Side-chain replacements in a nanobody against an ABM domain protein

The target was an ABM domain-containing protein, of which the sequence used may represent a single domain. The site on it combined helices, strands and a short loop, with several hydrophobic side chains lying among polar and charged ones.

The target sequence was: MKFVQIIDFETERLDEMEQLLEGARQRMEGQEGGPTHRILLKDRDTPGRYLAVIEFESFEEAMRNNERPETSQMAEQLGALCTRAPRFVNCDLVDSRELK

The binder, a 126-residue nanobody, started as: EVQLVESGGGLVQPGGSLRLSCAASGRLSDLKALAWYRQAPGKGRELVAGIIGDEMTKYADSVKGRFTISRDNAKNTLYLQMNSLRPEDTAVYYCAASREGLAYYYLKKPEAYDYWGQGTLVTVSS

The predicted pose of the binder on its target:
């Protein structure tokens, strides 16, 4: 079962966060494991608030990713750009469909 | 409002075992992350073990293989089983809880926790 982490955060420095996220994507390019899909959302009703939806192939892959030193470094860098501590929701993917 | 009360501390010889309990006044299942921290004299609080949900656990390197964190939602209690105790484990142990879900990285961040207990003393000596 796929695992999804939803990250609720606030920042005034989204462009810097996007640069960090692109760097992380490039480092993981061609490697096994790690995040497989990401959606970044901006809250239309709360300025500066965003939601990241991060997908992994399984809970086990997410745990393996958590244990990487690079993940801790990224979490620290991203956290430093936030105006408050991020909030997290840990989910199992129940369903995902293309609707026409 | 949630209150956390630790118990089970005491004096134990090196190599011994203790089981700490943390009782919650509200429903433990409403708390998305739980942790044990400790503070030795003259040092800051440090993460000992944390748990997110039922399965996502993190341990300090110094306690891996010796300590086990667990939660019993029916009894509203968080546990820390401490085996093979060493003098370096001597500290006041604190229970902490967050109403919000945390990432694995944030388990080691004291500011991520909404509620703290008053602590229980563990002394590992002679």
């Amino acid at each position: 079962m796929k695992f999804v982490q939803i990250i609720d955060f606030e920042t005034e420095r989204l462009d810097e966060m996007e640069q960090l996220l692109e760097g992380a994507r490039q480092r993981m390019e061609g490697q096994e494991g790690g995040p497989t899909h990401r959606i970044l959302l901006k809250d239309r009703d709360t300025p500066g608030r965003y939601l990241a939806v991060i997908e992994f192939e399984s809970f086990e892959e997410a745990m393996r990713n958590n244990e990487r030193p690079e993940t801790s470094q990224m979490a620290e860098q991203l956290g430093a750009l936030c105006t408050r501590a991020p909030r997290f929701v840990n989910c199992d993917l129940v369903d995902s469909r293309e609707l026409k | 409002e949630v209150q956390l009360v630790e118990s089970g501390g005491g004096l134990v010889q090196p190599g011994g075992s203790l089981r700490l309990s943390c009782a919650a006044s509200g429903r433990l299942s409403d708390l998305k992350a739980l942790a044990w921290y400790r503070q030795a004299p003259g040092k800051g609080r440090e993460l000992v073990a944390g748990i997110i949900g039922d399965e996502m656990t993190k341990y300090a390197d110094s306690v891996k293989g010796r300590f086990t964190i667990s939660r019993d939602n029916a009894k509203n209690t968080l546990y820390l089983q401490m085996n093979s105790l060493r003098p370096e484990d001597t500290a006041v142990y604190y229970c902490a809880a967050s109403r919000e879900g945390l990432a694995y990285y944030y388990l080691k961040k004291p500011e991520a926790y909404d509620y703290w207990g008053q602590g229980t003393l563990v002394t590992v000596s002679s």

Nothing was measured in a laboratory; the structures and the effect of each change were all computed predictions. Numbering runs sequentially along each chain and follows no antibody scheme.

The starting nanobody used two of its binding loops. From CDR2, Glu55 and Met56 lay against the target's Phe59, with Met56 also reaching Met63. CDR3 formed a backbone hydrogen bond from Gly101 to the target's strand residue Phe88, and set Tyr104 and Tyr105 against the helices. Each mutant was made from, and compared with, the best design so far, which we will call the reference.

The first mutant carried Leu102Tyr in CDR3, where the leucine only grazed the target's Phe88 and Asn90. It was predicted to bind more weakly than the starting design. No reliable pose emerged, so we can only suppose that the rigid ring was hard to accommodate in the loop as it stood.

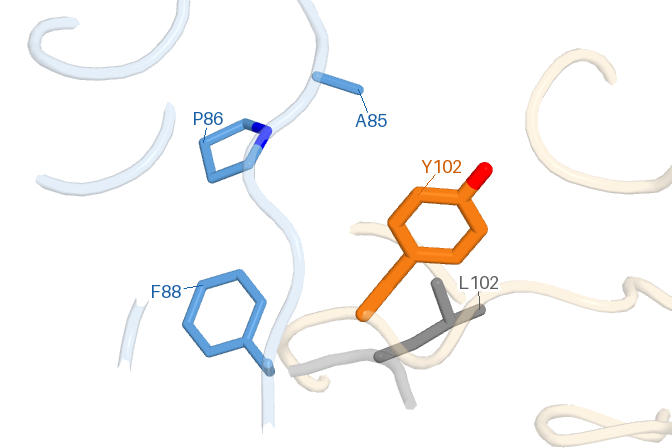
Leu102Tyr is shown near Ala85, Pro86 and Phe88, with the old side chain gray, the new one orange and these target residues blue. In every panel, a dashed line is a polar contact in that particular model; the text follows the consensus of the predictions, so the two can differ.

Leu102His put a smaller, more polar ring in place of the same lightly touching leucine. Weaker binding was predicted here too, and the reference stayed. The nanobody could not be placed with confidence, leaving no contacts to explain the result.

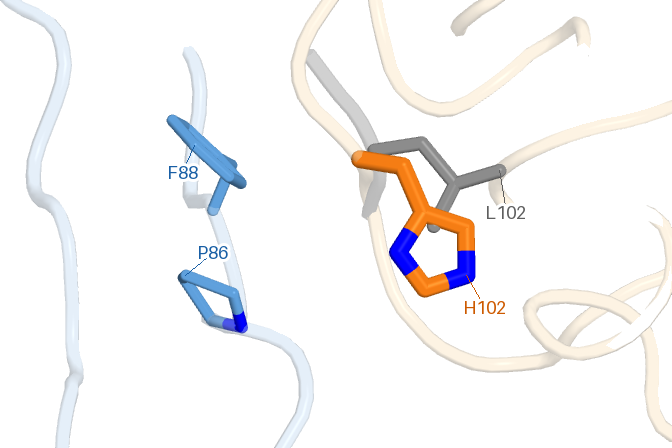
Leu102His is shown beside the target's Pro86 and Phe88.

One position along, Ala103Lys replaced a methyl group that rested on the target's Phe88. This mutant was predicted to bind much more weakly. Its pose was uncertain, but a long, charged side chain plausibly suited neither the space nor the nonpolar surface beside that ring.

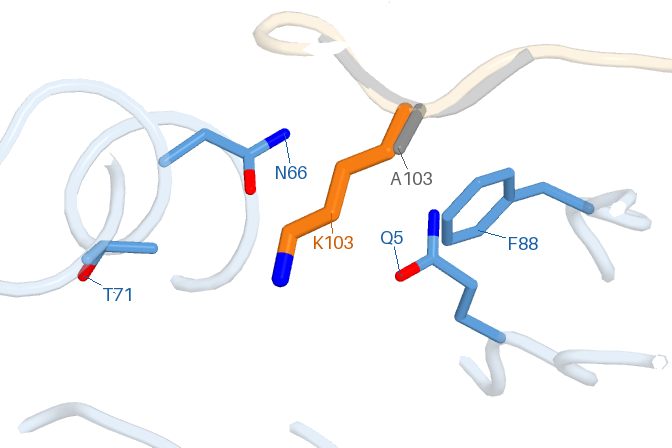
Ala103Lys appears among the target's Gln5, Asn66, Thr71 and Phe88.

Lys108Ser changed a CDR3 residue that had no consistent contact with the target. The mutant was predicted to bind far more tightly and became the reference. Serine made no lasting contact either, but the binder's Leu102 gained a backbone hydrogen bond to the target's Asn90. The effect was presumably indirect, perhaps arising from the way the loop settled.

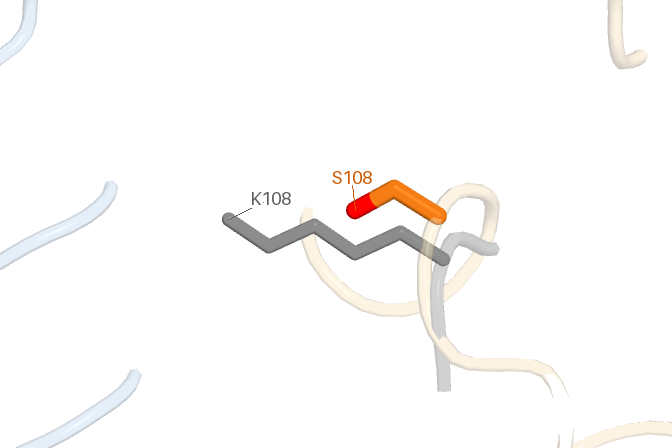
Lys108Ser is shown with no target residue near enough to draw.

With Ser108 in place, Leu102Tyr was tried again, now replacing a leucine whose backbone bonded to the target's Asn90. The prediction was for much weaker binding. Tyrosine lay against the target's Ala85, and the binder's Glu100 gained a salt bridge to Arg87, but the binder's Tyr106 came off Phe88. The new contacts apparently did not pay for those given up.

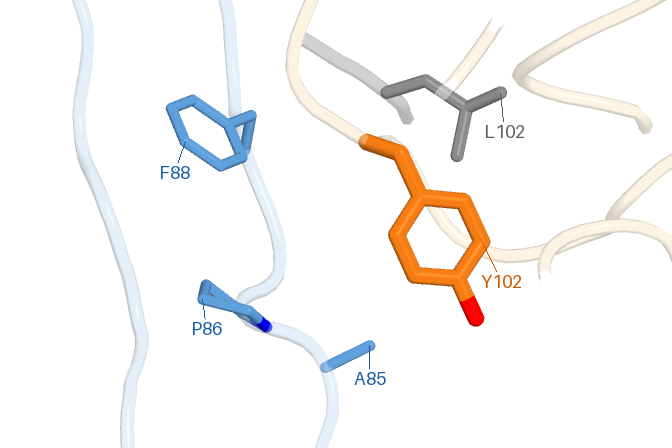
Leu102Tyr is drawn with the target's Ala85, Pro86 and Phe88.

The next mutant combined Gly101Leu and Leu102Lys. In this reference the glycine only brushed the target's Phe88, while the leucine held the bond to Asn90. Together they gave a nanobody predicted to bind far more weakly, with no dependable pose. Bulk or charge beside the strand may have interfered, though neither replacement could be blamed separately.

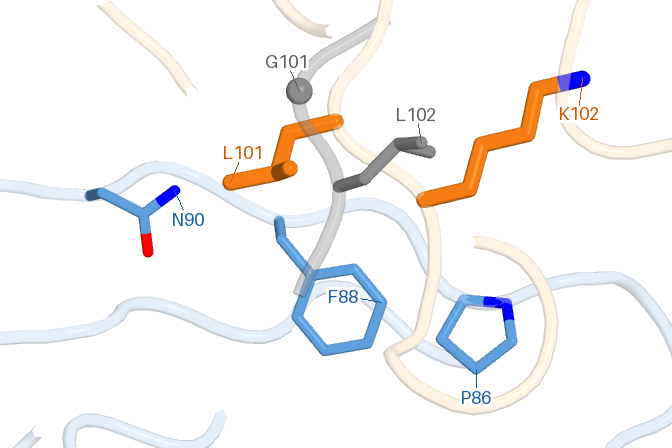
Gly101Leu and Leu102Lys are laid onto the reference's pose, near the target's Pro86, Phe88 and Asn90.

Over in CDR2, Met56Tyr replaced a methionine nestled against the target's Phe3, Phe59 and Met63. Predicted binding became much weaker. Tyrosine kept Phe59 and Met63 and added hydrogen bonds to Glu67 and the Met63 backbone, but no longer reached Phe3. The binder's Leu102 also lost its bond to Asn90, and its Tyr104 left Met63. The stiff ring seemed to win its hydrogen bonds at the expense of the wider fit.

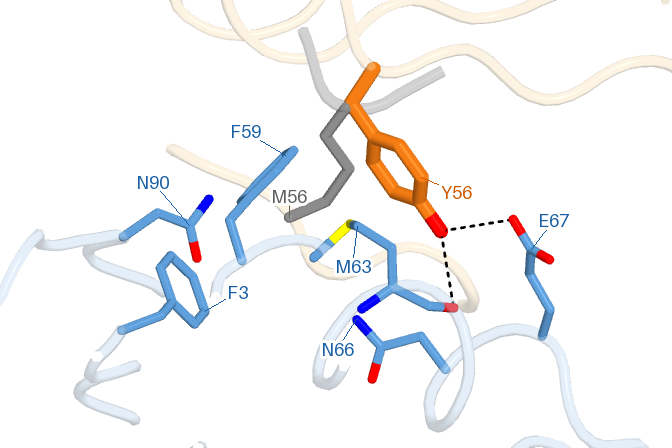
Met56Tyr is shown with target residues including Phe3, Phe59, Met63 and Glu67.

Met56Arg offered those same three hydrophobic target residues a long, positively charged side chain. This mutant was also predicted to bind much more weakly. It had no trustworthy pose, but a charge is costly to strip of water, and the patch probably preferred the flexible, nonpolar methionine.

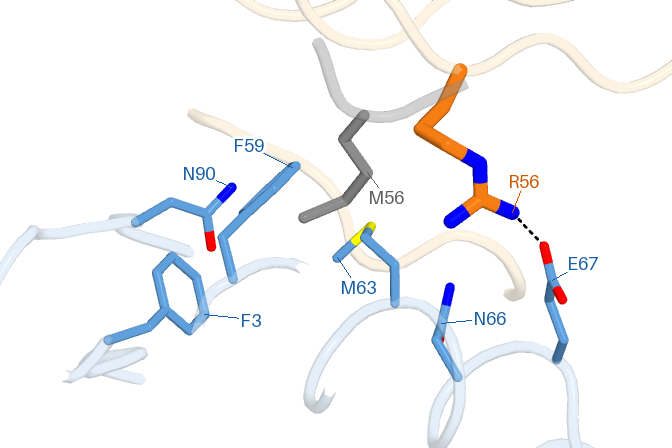
Met56Arg appears with target residues including Phe3, Phe59 and Met63.

Back in CDR3, Gly101Asn added a side chain where glycine had just skimmed the target's Phe88. The mutant was predicted to bind far more weakly than the reference. Asparagine leaned on Phe88 and hydrogen-bonded to its backbone, while the bond from the binder's Leu102 to Asn90 disappeared. In this loop, the two interactions may have competed.

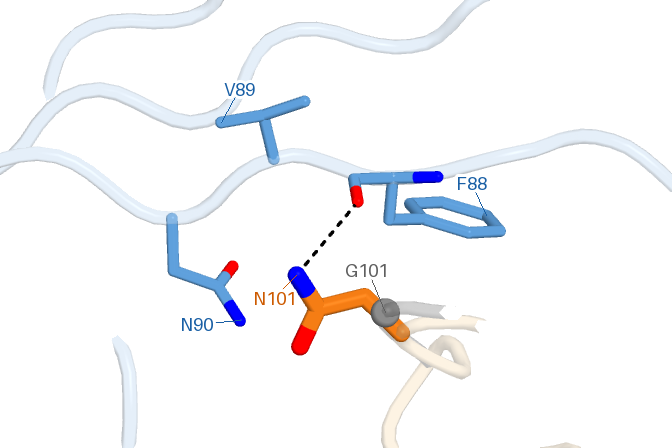
Gly101Asn is shown along the target's Phe88, Val89 and Asn90.

Tyr106Thr shortened a CDR3 side chain that sat against the target's Phe88. Much weaker binding was predicted. Threonine found no stable contact, the binder's Leu102 lost its bond to Asn90, and its Tyr104 parted from Glu67. A salt bridge formed between the binder's Lys109 and the target's Glu76, but it seemed a poor substitute for aromatic packing.

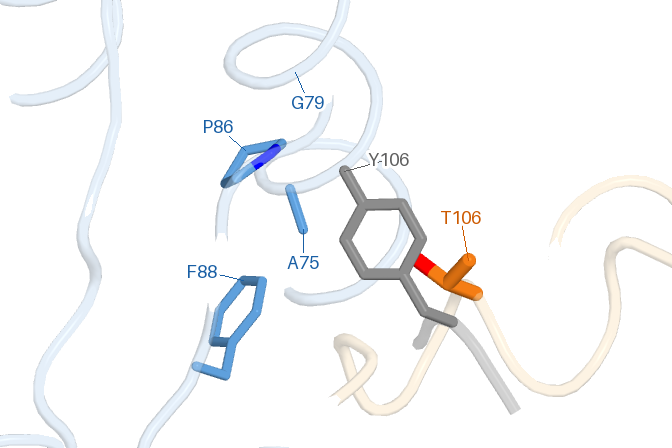
Tyr106Thr is drawn near the target's Ala75, Gly79, Pro86 and Phe88.

Gly101Ala and Tyr105Leu came together, changing the glycine beside the target's Phe88 and a tyrosine that covered the helical residues Ser72, Ala75 and Glu76. This nanobody was predicted to bind far more weakly, and its placement was unreliable. Losing a broad ring from the helix could have mattered, but so could stiffening the loop with alanine.

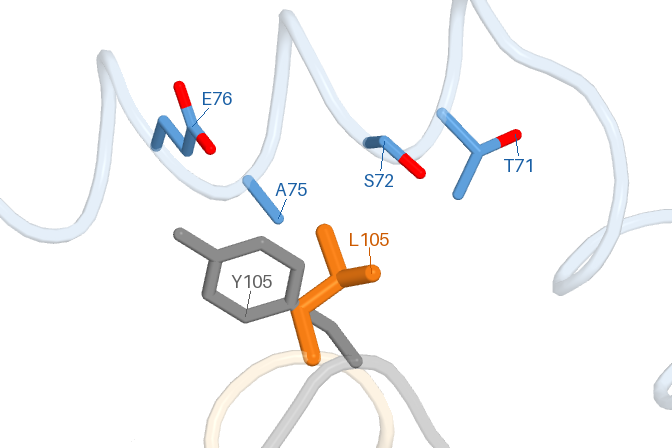
Tyr105Leu is shown against the target's Thr71, Ser72, Ala75 and Glu76.

Another pair, Leu102Tyr and Tyr104His, replaced the leucine bonded to the target's Asn90 and a tyrosine lying across Met63, Asn66 and Glu67. Binding was predicted to be much weaker, again without a convincing pose. Since Leu102Tyr alone had already been costly in this reference, the histidine's share remained unknown.

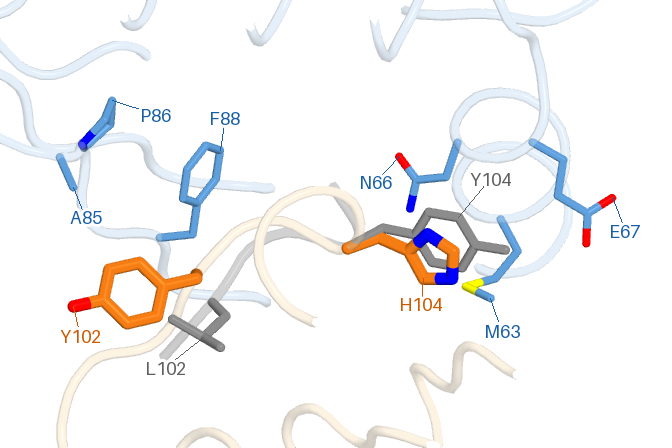
Tyr104His and Leu102Tyr appear with the target's Met63, Asn66, Glu67, Ala85, Pro86 and Phe88.

Tyr104Leu changed only that tyrosine over the target's Met63, Asn66 and Glu67. The mutant was predicted to bind much more weakly. Leucine retained Met63 and Asn66 but not Glu67, while the binder's Met56 gained contact with Asn90. So modest a change in contacts hardly explained the drop, although the flat ring or its hydroxyl may have suited this partly polar surface better.

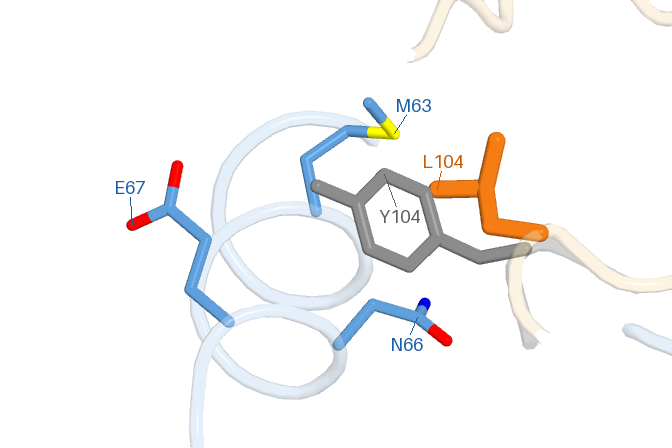
Tyr104Leu is shown beside the target's Met63, Asn66 and Glu67.

Leu102Tyr was then paired with Ala103Gly, altering both the leucine bonded to the target's Asn90 and the alanine resting on Phe88. Predicted to bind more tightly, this mutant became the reference. Tyr102 lay against the target's Ala85 and Arg87, and the binder's Glu100 both pressed on Arg87 and formed a salt bridge with it. Gly103 scarcely met Phe88, while the binder's Tyr104 left Glu67 and its Tyr106 left Phe88.

Notice that Leu102Tyr alone had fared badly in the very same background, so adding glycine reversed its outcome. Perhaps removing the methyl group gave the loop the room or flexibility to seat the ring. Ala103Gly was never tested by itself.

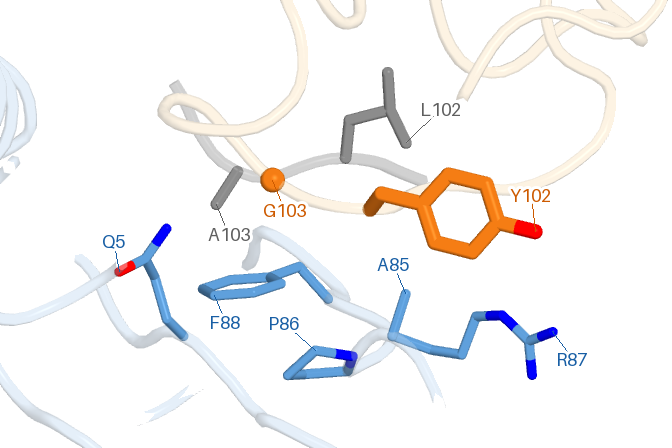
Leu102Tyr and Ala103Gly are drawn with the target's Gln5, Ala85, Pro86, Arg87 and Phe88.

In CDR1, Leu31Phe enlarged a residue with no regular target contact. Predicted binding was essentially unchanged, and the replacement was not carried forward. Phenylalanine did not engage the target either, which probably explained the indifference.

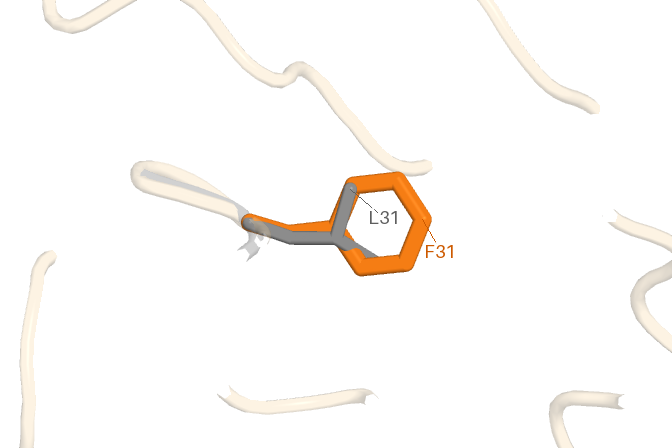
Leu31Phe is shown without target residues, none being close enough to draw.

Gly103Tyr placed a large ring where the CDR3 glycine lightly touched the target's Phe88. The mutant was predicted to bind far more weakly and could not be positioned reliably. Taken with the earlier lysine, this suggested that position 103 had room for only a very small residue.

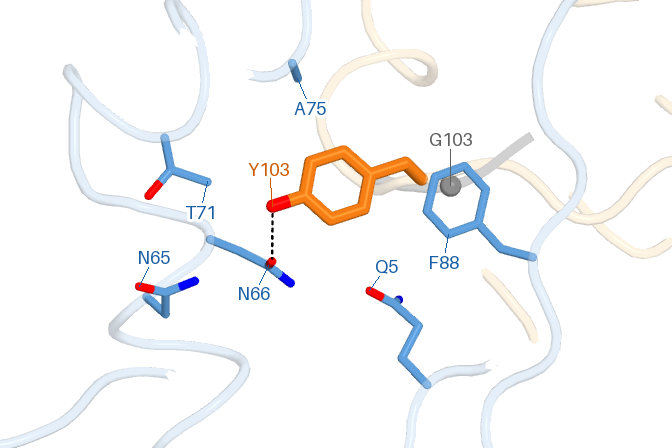
Gly103Tyr appears among target residues including Gln5, Asn66, Thr71 and Phe88.

Gly101Asn was revisited in the reference containing Tyr102 and Gly103, where Gly101 made a backbone-to-backbone hydrogen bond with the target's Phe88. This time the mutant was predicted to bind more tightly, and it became the reference. Asparagine kept that bond, added another to the Phe88 backbone and settled against the residue, although the binder's Glu100 no longer packed against Arg87. Earlier, the same replacement had cost the bond from Leu102 to Asn90. This reference had no such bond to lose, which may be why asparagine now paid off.

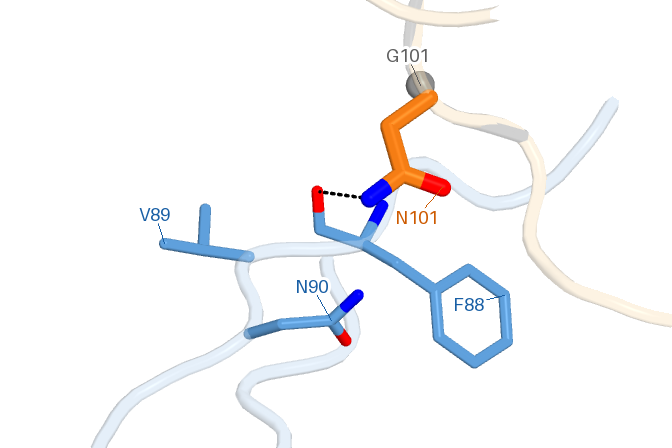
Gly101Asn is drawn beside the target's Phe88, Val89 and Asn90.

Met56Ser put a short, polar side chain in place of the CDR2 methionine lying on the target's Phe59 and Met63. Far weaker binding was predicted, so methionine stayed. Serine made only glancing contact with Phe59, Met63 and Asn90, and probably left the hydrophobic patch poorly covered.

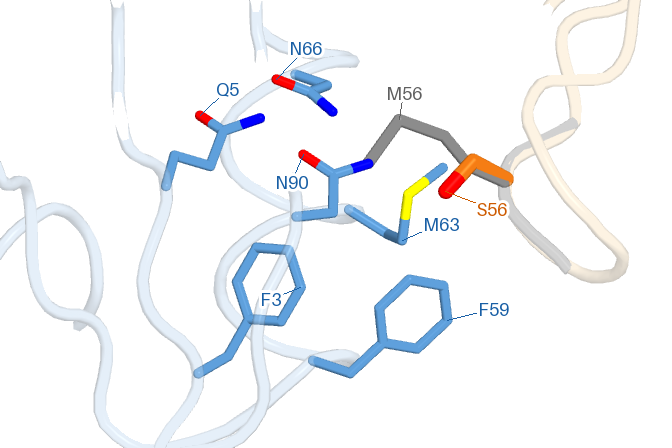
Met56Ser is shown with target residues including Phe3, Phe59, Met63 and Asn90.

The best design overall therefore carried Gly101Asn, Leu102Tyr, Ala103Gly and Lys108Ser. It had a confidently modelled interface and was predicted to bind far more tightly than the starting nanobody.

Its sequence was: EVQLVESGGGLVQPGGSLRLSCAASGRLSDLKALAWYRQAPGKGRELVAGIIGDEMTKYADSVKGRFTISRDNAKNTLYLQMNSLRPEDTAVYYCAASRENYGYYYLSKPEAYDYWGQGTLVTVSS

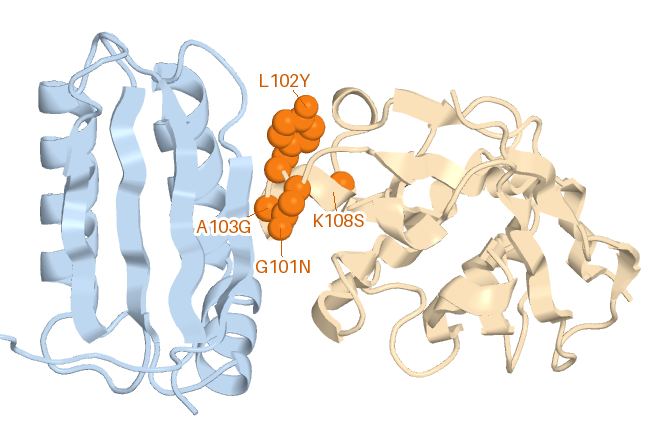
The whole final complex is shown with the target pale blue, the binder pale orange and the side chains that differ from the start as orange spheres.

So what did this target want from a binder? Along its strand and adjoining loop, the predictions favored a CDR3 with Asn101 hydrogen-bonding to the backbone of the target's Phe88, Tyr102 lying on Ala85 and Arg87, and glycine at 103. These were best treated as a set, since the asparagine and the tyrosine each weakened predicted binding when introduced with Ala103 still present. Serine was strongly favored over lysine at 108, despite making no direct, lasting contact.

Over the helices, the predictions favored a flexible, hydrophobic methionine at binder position 56 against the target's Phe59 and Met63, and tyrosine at 104 against Met63 and Asn66. They also favored keeping the binder's Tyr106, which ended up on the loop residues Ala85 and Pro86. Its neighbor Tyr105 covered Ser72, Ala75 and Glu76, though its contribution was never isolated. The replacements to avoid, by these predictions, were large residues at 103, tyrosine, arginine or serine at 56, and smaller nonaromatic side chains at 104 or 106, even where they brought a new hydrogen bond or salt bridge.